# Nanobody substitutions against toxin CcdB

The target is toxin CcdB from Myxococcota.

Target sequence: MAQFDVYKNVRGGKFSLLLDVQTDLLARLATRVVVPMATVKQYGATPISRLNPIFKIQGARYVLVFQELAAIEANGLGEQVGTLAAHRAELVAALDLLLTGI

Starting nanobody, numbered sequentially rather than by an antibody scheme: QVQLVESGGGSVQAGGSLRLSCAASGTSGIPLLYGWFRQAPGKEREGVAALNILTGRTYYADSVKGRFTVSLDNAKNTVYLQMNSLKPEDTALYYCAALYLVLGSGGYSSLRHYWGQGTQVTVSA

Folding the sequences together gives this model.
Amino acid sequence: MAQFDVYKNVRGGKFSLLLDVQTDLLARLATRVVVPMATVKQYGATPISRLNPIFKIQGARYVLVFQELAAIEANGLGEQVGTLAAHRAELVAALDLLLTGI
Amino acid sequence: QVQLVESGGGSVQAGGSLRLSCAASGTSGIPLLYGWFRQAPGKEREGVAALNILTGRTYYADSVKGRFTVSLDNAKNTVYLQMNSLKPEDTALYYCAALYLVLGSGGYSSLRHYWGQGTQVTVSA
Repeated sequence: MAQFDVYKNVRGGKFSLLLDVQTDLLARLATRVVVPMATVKQYGATPISRLNPIFKIQGARYVLVFQELAAIEANGLGEQVGTLAAHRAELVAALDLLLTGI
Repeated sequence: QVQLVESGGGSVQAGGSLRLSCAASGTSGIPLLYGWFRQAPGKEREGVAALNILTGRTYYADSVKGRFTVSLDNAKNTVYLQMNSLKPEDTALYYCAALYLVLGSGGYSSLRHYWGQGTQVTVSA
């Protein structure tokens, strides 16, 4: 598991994918910090600038819903379907905005 | 619940150094952000330094940049503020703060803020 890998959500539903934002500093924990992802269609709401970036995963466009940051057990992560590590700068900016307000 | 205990405050002459410590204990959550704040008499509380655990990035107020360094000893769950080249205007009550992601019953999680009691730093001319 690497930071910014994308997994299927075992529970399914509106947030069908999960972005793993866990850091190596917390790697020993049984839980993972995740950002839920929904297709643009299923999300339905207007994305919040910088906090809800949109990326394409396996041909579909997904909204990353950083304000729904959550902790889950590792067994809630299904199959890995991709990574967003190439977009690290934008993802880091969203995490900084969420946590610091700047 | 999380408890934050500051130490390392005291009196020092201008140009001196102090190292503040903040030990975190009693946690059932995941630390996401540690910060240092200060409040001088008659002033509003201001942010001094912060460490984003998820990104590893640090942030400093302009007034302390280059003089103060925030760091983490992850094994001890202790965050530090190294304060060098201290000035009389650095005199304040210094607080440690943390933002945790806490897993509640039913699998829900929430963001929780915790604050230490504060430790006094006094810098004489």

All structures and effects here come from comparing computer predictions, not from measurements.

## Ile53→Leu + His113→Tyr

The binder's Ile53, in CDR2, packs against target Leu26, while His113, in CDR3, has no steady contact. With both substitutions, the binder likely ranks above the starting design, and both are carried forward.

Leu53 rests on target Leu25 and makes a backbone hydrogen bond to Thr23, while Tyr113 grazes target Leu99. Moving the branch away from the backbone may help position 53 settle, though either substitution could contribute.

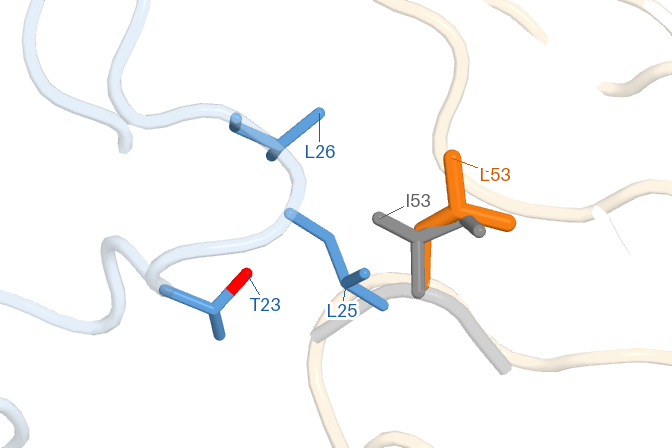
Ile53→Leu near target Thr23, Leu25 and Leu26, with the old side chain gray, the new one orange and target residues blue. The close-ups each come from a single predicted structure, whose polar contacts are dashed; only those that persist from model to model count as bonds in the text.

## Asn52→Leu + Ser109→Gly

Asn52 hydrogen-bonds to target Asp96. Ser109, in CDR3, touches target Ala70 and bonds to the backbone of Ala71. The pair yields a binder predicted to grip far less firmly than the best design so far.

Leu52 packs against target Leu95, Asp96 and Leu99, and Gly109 only brushes Leu69. Added nonpolar contact apparently cannot repay the lost hydrogen bonds.

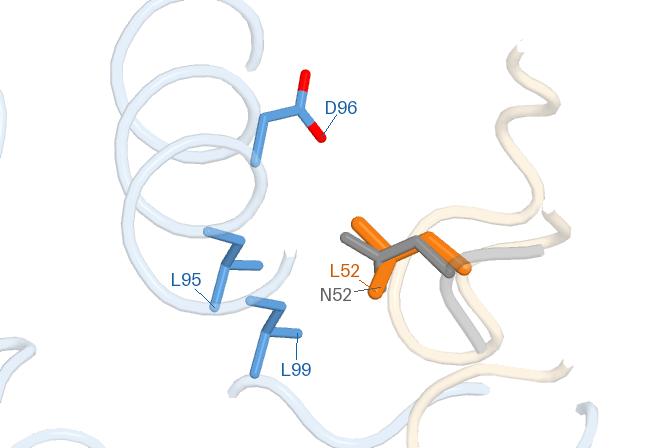
Asn52→Leu near target Leu95, Asp96 and Leu99.

## Leu54→Val + Ser110→Gly

Leu54, in CDR2, nestles among target Val21, Thr23, Val33, Leu69, Leu95 and Leu99. Ser110 has no steady partner. With these substitutions, predicted affinity falls sharply.

Val54 keeps the backbone bond to target Gln3 but no longer reaches Thr23, Val33 or Leu69, and Gly110 gains nothing. Valine probably underfills this largely hydrophobic pocket.

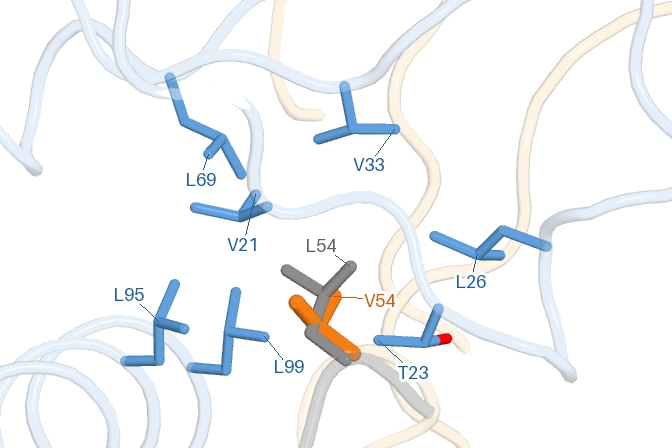
Leu54→Val among target Val21, Thr23, Val33, Leu69, Leu95 and Leu99.

## Leu54→Ala + Gly107→Leu

Leu54 fills that same pocket, while Gly107, in CDR3, makes no lasting contact. Following the substitutions, the modelled complex is much less stable.

Ala54 retains the Gln3 bond but packs only against target Leu95, and Leu107 reaches target Arg11. Emptying the pocket is the likelier cause, although the effects are not separated.

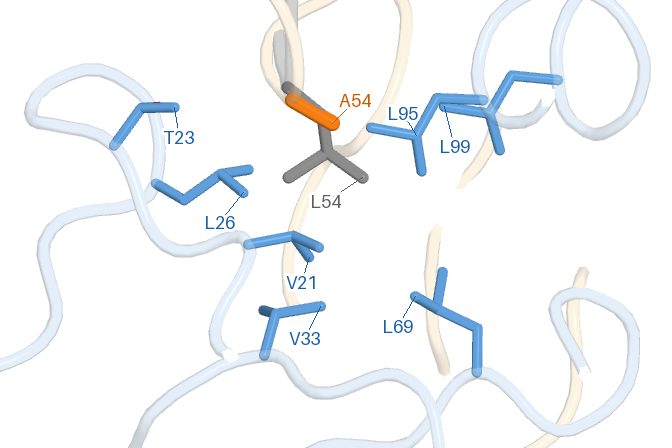
Leu54→Ala among target Val21, Val33, Leu69, Leu95 and Leu99.

## Leu32→Glu + Tyr59→Ile

Leu32, in CDR1, leans on target Leu99. Tyr59, in CDR2, lies against target Asp96 and Thr100 and hydrogen-bonds to the aspartate. The pair leaves the predicted hold far looser.

Glu32 trades its hydrophobic contact for a salt bridge with target Arg28. Ile59 touches Asp96 and Ile102 but loses Thr100 and the hydrogen bond. Disrupted packing at either site may outweigh the new charge pair.

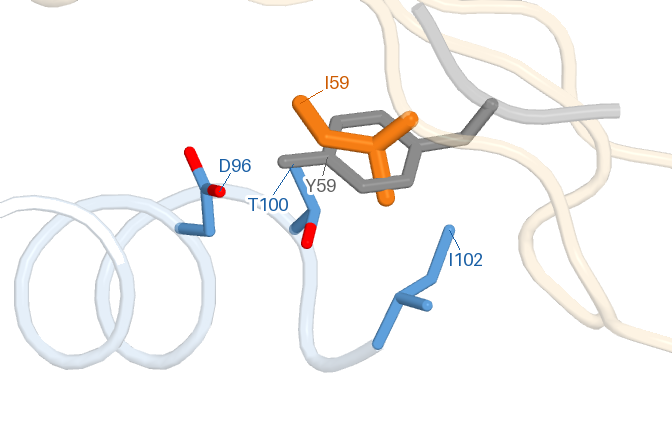
Tyr59→Ile near target Asp96, Thr100 and Ile102.

## Ile30→Gln + Leu54→Lys

Ile30, in CDR1, contacts target Leu26, Leu29 and Val33, and Leu54 occupies its pocket. If both substitutions are engineered in, the target is expected to find the binder a much looser partner.

No reliable binding arrangement emerges, so the new contacts are unknown. Plausibly, a polar amide and a positive charge are costly to bury against these nonpolar surfaces.

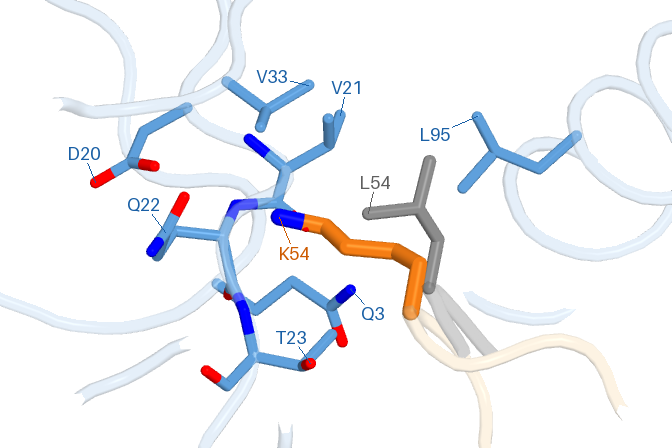
Leu54→Lys, with the variant laid onto the earlier design's pose, near target Gln3, Val21, Thr23, Val33 and Leu95.

## Leu33→Arg + Gly107→Thr

Leu33, in CDR1, lightly touches target Leu99 and Thr100, and Gly107 has no steady contact. This variant likely ranks below the best design so far.

Arg33 bonds to the backbone of target Leu99 and packs against that residue and Ile102, while Thr107 skims Arg11. These gains may be offset elsewhere, as the binder's Thr55 loses its hydrogen bond to target Asp96.

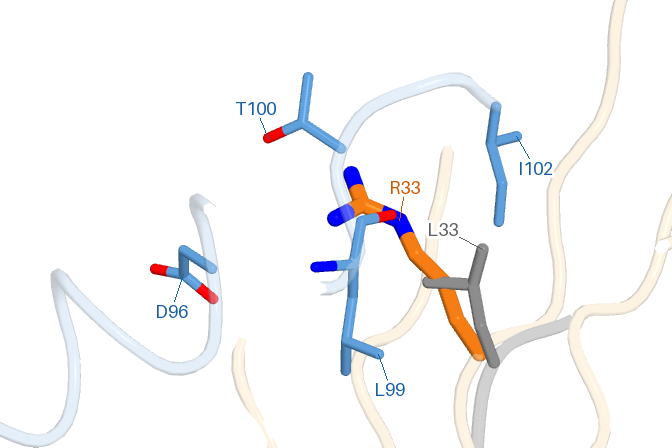
Leu33→Arg near target Asp96, Leu99, Thr100 and Ile102.

## Gly104→Asp

Gly104, in CDR3, has no stable contact with the target. The substitution yields a binder predicted to grip about as firmly as the best design so far, and it is not kept.

Asp104 finds no partner either, so its charge probably stays in solvent.

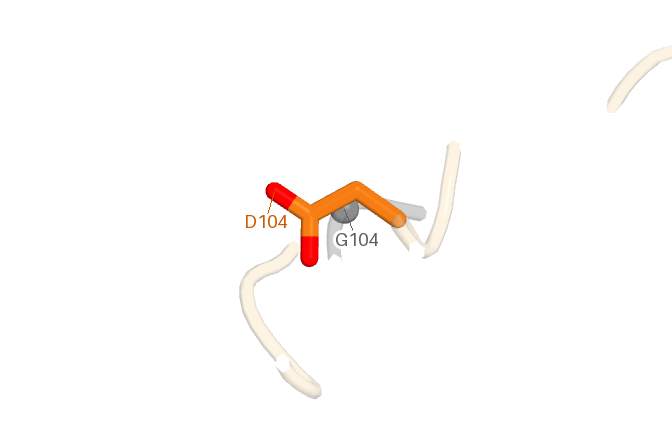
Gly104→Asp, with no target residue close enough to be drawn.

## Thr55→Leu + Tyr59→Thr

Thr55, in CDR2, packs against target Val92 and Leu95. Both it and Tyr59 hydrogen-bond to target Asp96. With the two substitutions, computed affinity falls.

Leu55 keeps the nonpolar contacts but cannot supply the hydrogen bond, and Thr59 loses steady contact altogether. The binder probably suffers from covering this target helix less well.

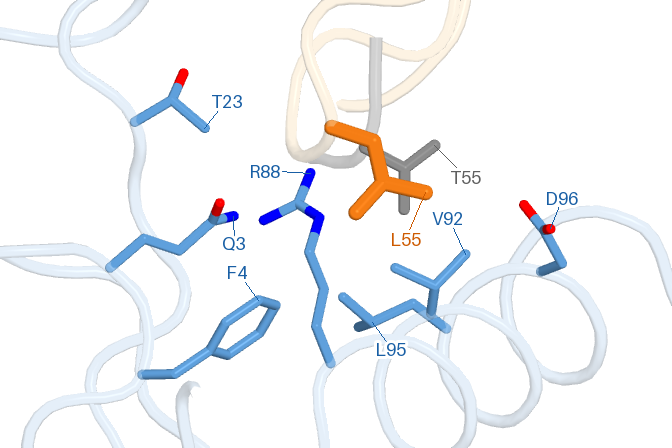
Thr55→Leu near target Arg88, Val92, Leu95 and Asp96.

## Tyr59→Phe

Tyr59 sets its ring against target Asp96 and Thr100, with its hydroxyl bonded to the aspartate. Following the substitution, the complex is predicted to be more stable, and Phe59 joins the best design so far.

Phe59 keeps both packing contacts and also touches target Ile102. The ring seems to be what matters. With Asn52, Thr55 and Arg57 already serving target Asp96, another hydrogen bond may not repay the cost of stripping water from the hydroxyl.

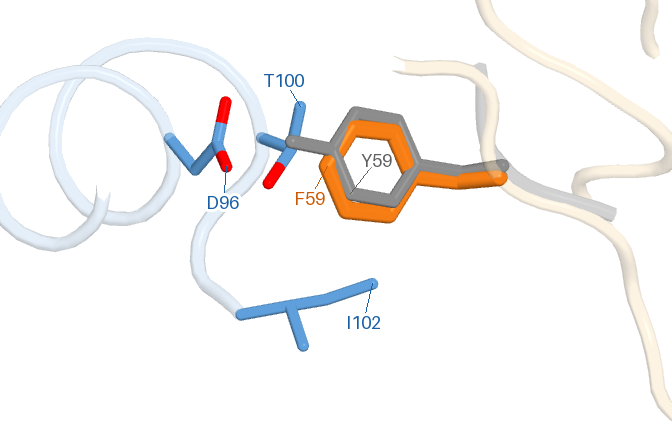
Tyr59→Phe near target Asp96, Thr100 and Ile102.

## Asn52→Gly + Gly107→Gln

Asn52 donates a hydrogen bond to target Asp96, and Gly107 now grazes target Ala71. These substitutions leave the modelled hold much looser.

Gly52 has no steady contact, and Gln107 merely brushes target Arg11. Thr55 also loses its bond to Asp96, as in the Leu52 variant, suggesting that asparagine helps organize CDR2.

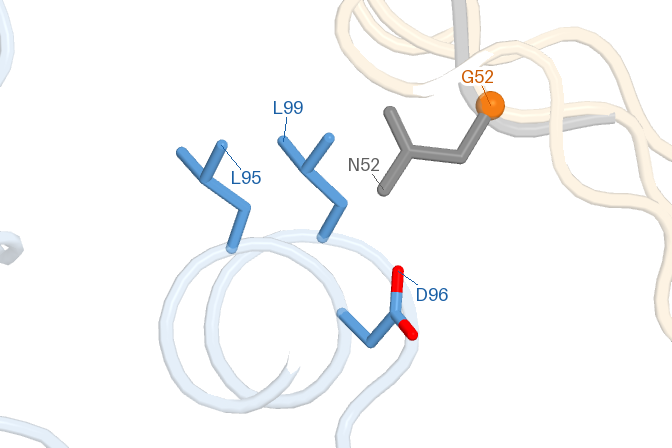
Asn52→Gly near target Leu95, Asp96 and Leu99.

## Leu32→Met + Thr55→Asn

Leu32 rests on target Leu99, while Thr55 meets target Val92, Leu95 and Asp96. With both replaced, the target is predicted to find the binder a far looser partner.

The variant cannot be placed on the target with confidence, so any explanation is tentative. Asparagine lacks threonine's methyl group for packing, and methionine is more flexible than leucine.

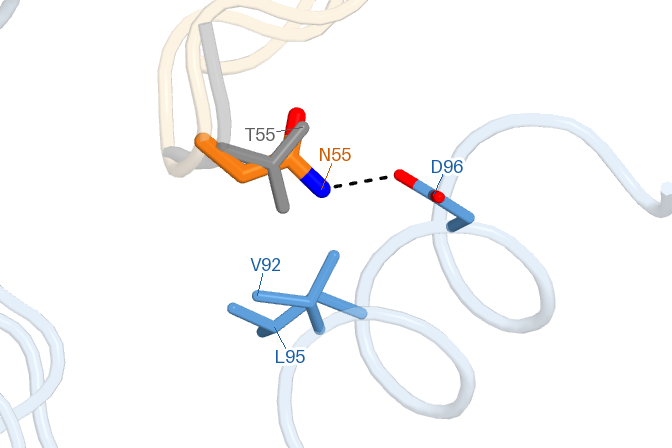
Thr55→Asn near target Val92, Leu95 and Asp96.

## Thr55→Leu + Tyr113→Phe

Thr55 combines packing with its bond to target Asp96, and Tyr113 just reaches target Leu99. This variant likely ranks far below the best design so far.

Leu55 again keeps Val92 and Leu95 without the hydrogen bond, and Phe113 has no steady contact. In both Leu55 variants, the binder's Leu54 loses target Leu95, so the bulkier neighbor may displace it.

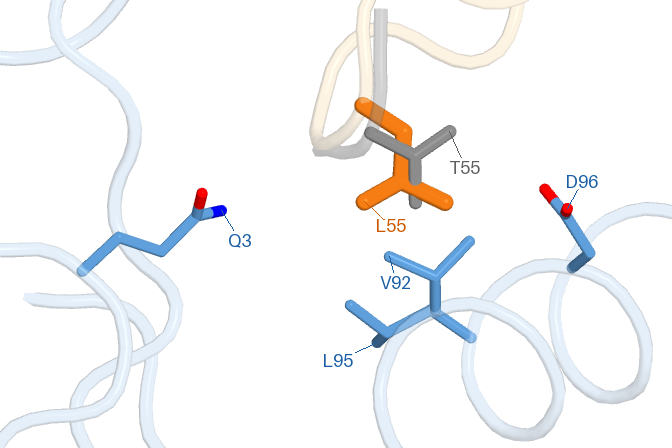
Thr55→Leu near target Gln3, Val92, Leu95 and Asp96.

## Pro31→Ile + Leu103→Arg

Pro31, in CDR1, grazes target Leu26, and Leu103, in CDR3, grazes target Ala71. The pair yields a binder expected to grip more firmly, and both substitutions are carried forward.

Ile31 remains a light contact, whereas Arg103 bonds to the backbone of target Ala71 and forms a salt bridge with Glu73. A long, positive side chain plausibly suits this acidic strand, but replacing proline could also help CDR1.

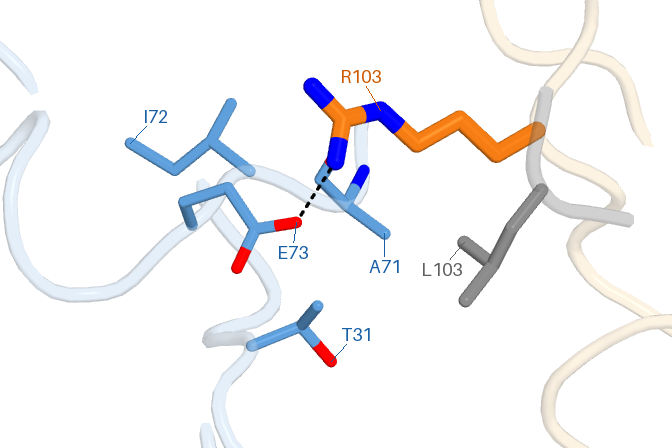
Leu103→Arg near target Thr31, Ala71, Ile72 and Glu73.

## Phe59→Tyr + Arg103→Leu

Phe59 packs against target Asp96 and Thr100, and Arg103 engages target Ala71 and Glu73. With both reverted, predicted affinity falls.

Tyr59 makes no steady contact here, and Leu103 only skims target Leu29 and Ala71. Losing either the ring's packing or the salt bridge could be responsible.

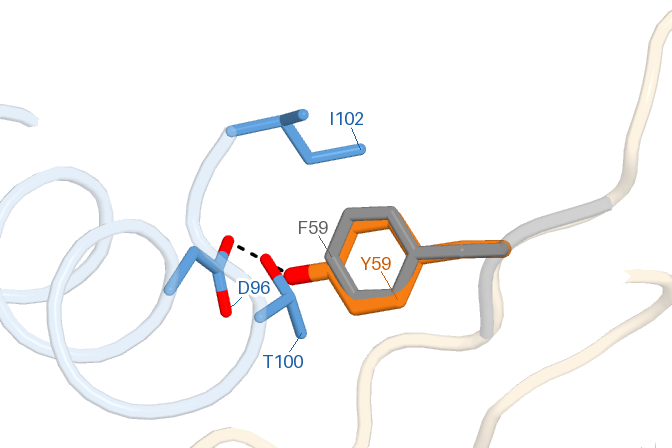
Phe59→Tyr near target Asp96, Thr100 and Ile102.

## Phe59→Tyr

Phe59 lies on target Asp96 and Thr100. Following this substitution alone, with Arg103 retained, the modelled complex is less stable.

Tyr59 keeps both contacts and regains its hydrogen bond, while the binder's Thr55 stops packing against Asp96. The hydroxyl again appears to be a net cost. Because this reversion is unfavorable by itself, the preceding variant does not establish Arg103's contribution.

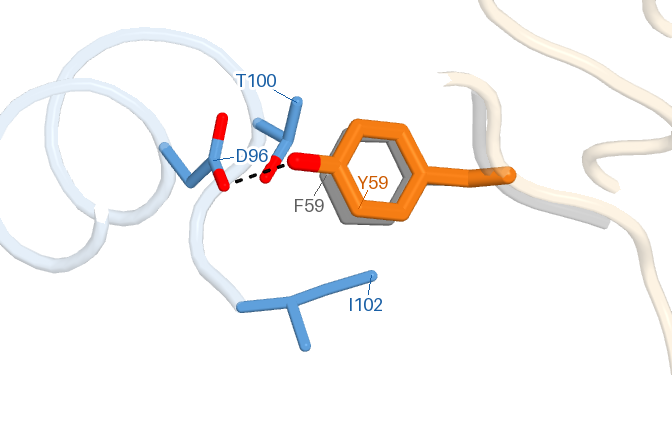
Phe59→Tyr beside target Asp96, Thr100 and Ile102.

## Phe59→Tyr + Tyr113→Ala

Phe59 covers target Asp96 and Thr100, while Tyr113 has only a marginal contact with target Leu99. The pair leaves the predicted hold far looser than in the best design so far.

Tyr59 bonds to Asp96, Ala113 has no steady contact, and the binder's Leu33 loses target Leu99 and Thr100. The drop exceeds that for Phe59→Tyr alone, suggesting that Tyr113 supports neighboring interface residues.

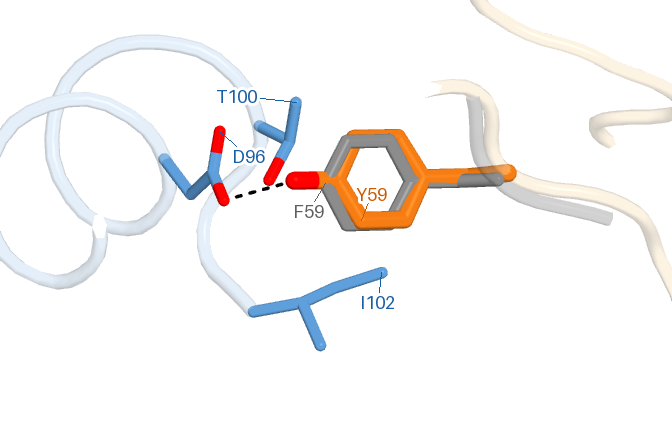
Phe59→Tyr alongside target Asp96, Thr100 and Ile102.

## Leu53→Val + Phe59→Tyr

Leu53 packs against target Leu25 and Leu26 and makes a backbone bond to Thr23, while Phe59 rests on Asp96 and Thr100. If both substitutions are introduced, the target is expected to find the binder a much looser partner.

Tyr59 again bonds to Asp96, but Val53 only grazes Thr23. The loss is larger than with Phe59→Tyr alone, implicating valine, whose short, branched side chain probably fits this loop poorly.

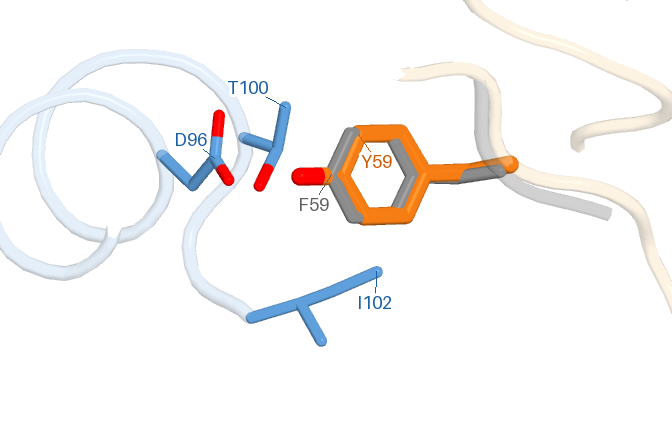
Phe59→Tyr next to target Asp96, Thr100 and Ile102.

## The best design overall

The best design carries Pro31→Ile + Ile53→Leu + Tyr59→Phe + Leu103→Arg + His113→Tyr. It is predicted to bind far better than the starting nanobody, with a confidently modelled interface.

Final sequence: QVQLVESGGGSVQAGGSLRLSCAASGTSGIILLYGWFRQAPGKEREGVAALNLLTGRTFYADSVKGRFTVSLDNAKNTVYLQMNSLKPEDTALYYCAALYLVRGSGGYSSLRYYWGQGTQVTVSA

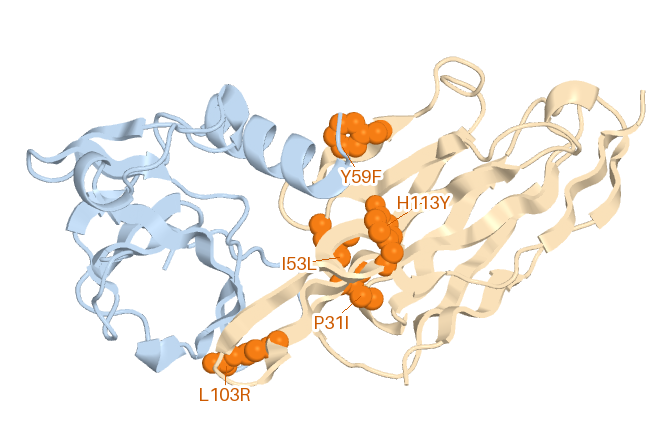
The whole final complex, with the target pale blue, the binder pale orange and side chains that differ from the start as orange spheres.

## What this target wants from a binder

The predictions favor a hydrophobic center: binder Leu54 among target Val21, Leu26, Leu95 and Leu99, Leu53 on the Leu25–Leu26 loop, and nonpolar residues at binder positions 30, 32, 33 and 101 around them.

For target Asp96, they favor hydrogen bonds from Asn52 and Thr55, a salt bridge from Arg57, and an adjacent Phe59 ring without a hydroxyl. In CDR3, the favored design has Ser109 and Arg103 bonding to the backbone of target Ala71, Arg103 pairing with Glu73, and Tyr113 as probable support.

The predictions discourage shortening binder positions 53, 54 or 113, placing charges on nonpolar patches, and replacing Asn52 or Thr55. Most of this evidence comes from paired substitutions, so the preference for phenylalanine over tyrosine at position 59 is the most directly supported.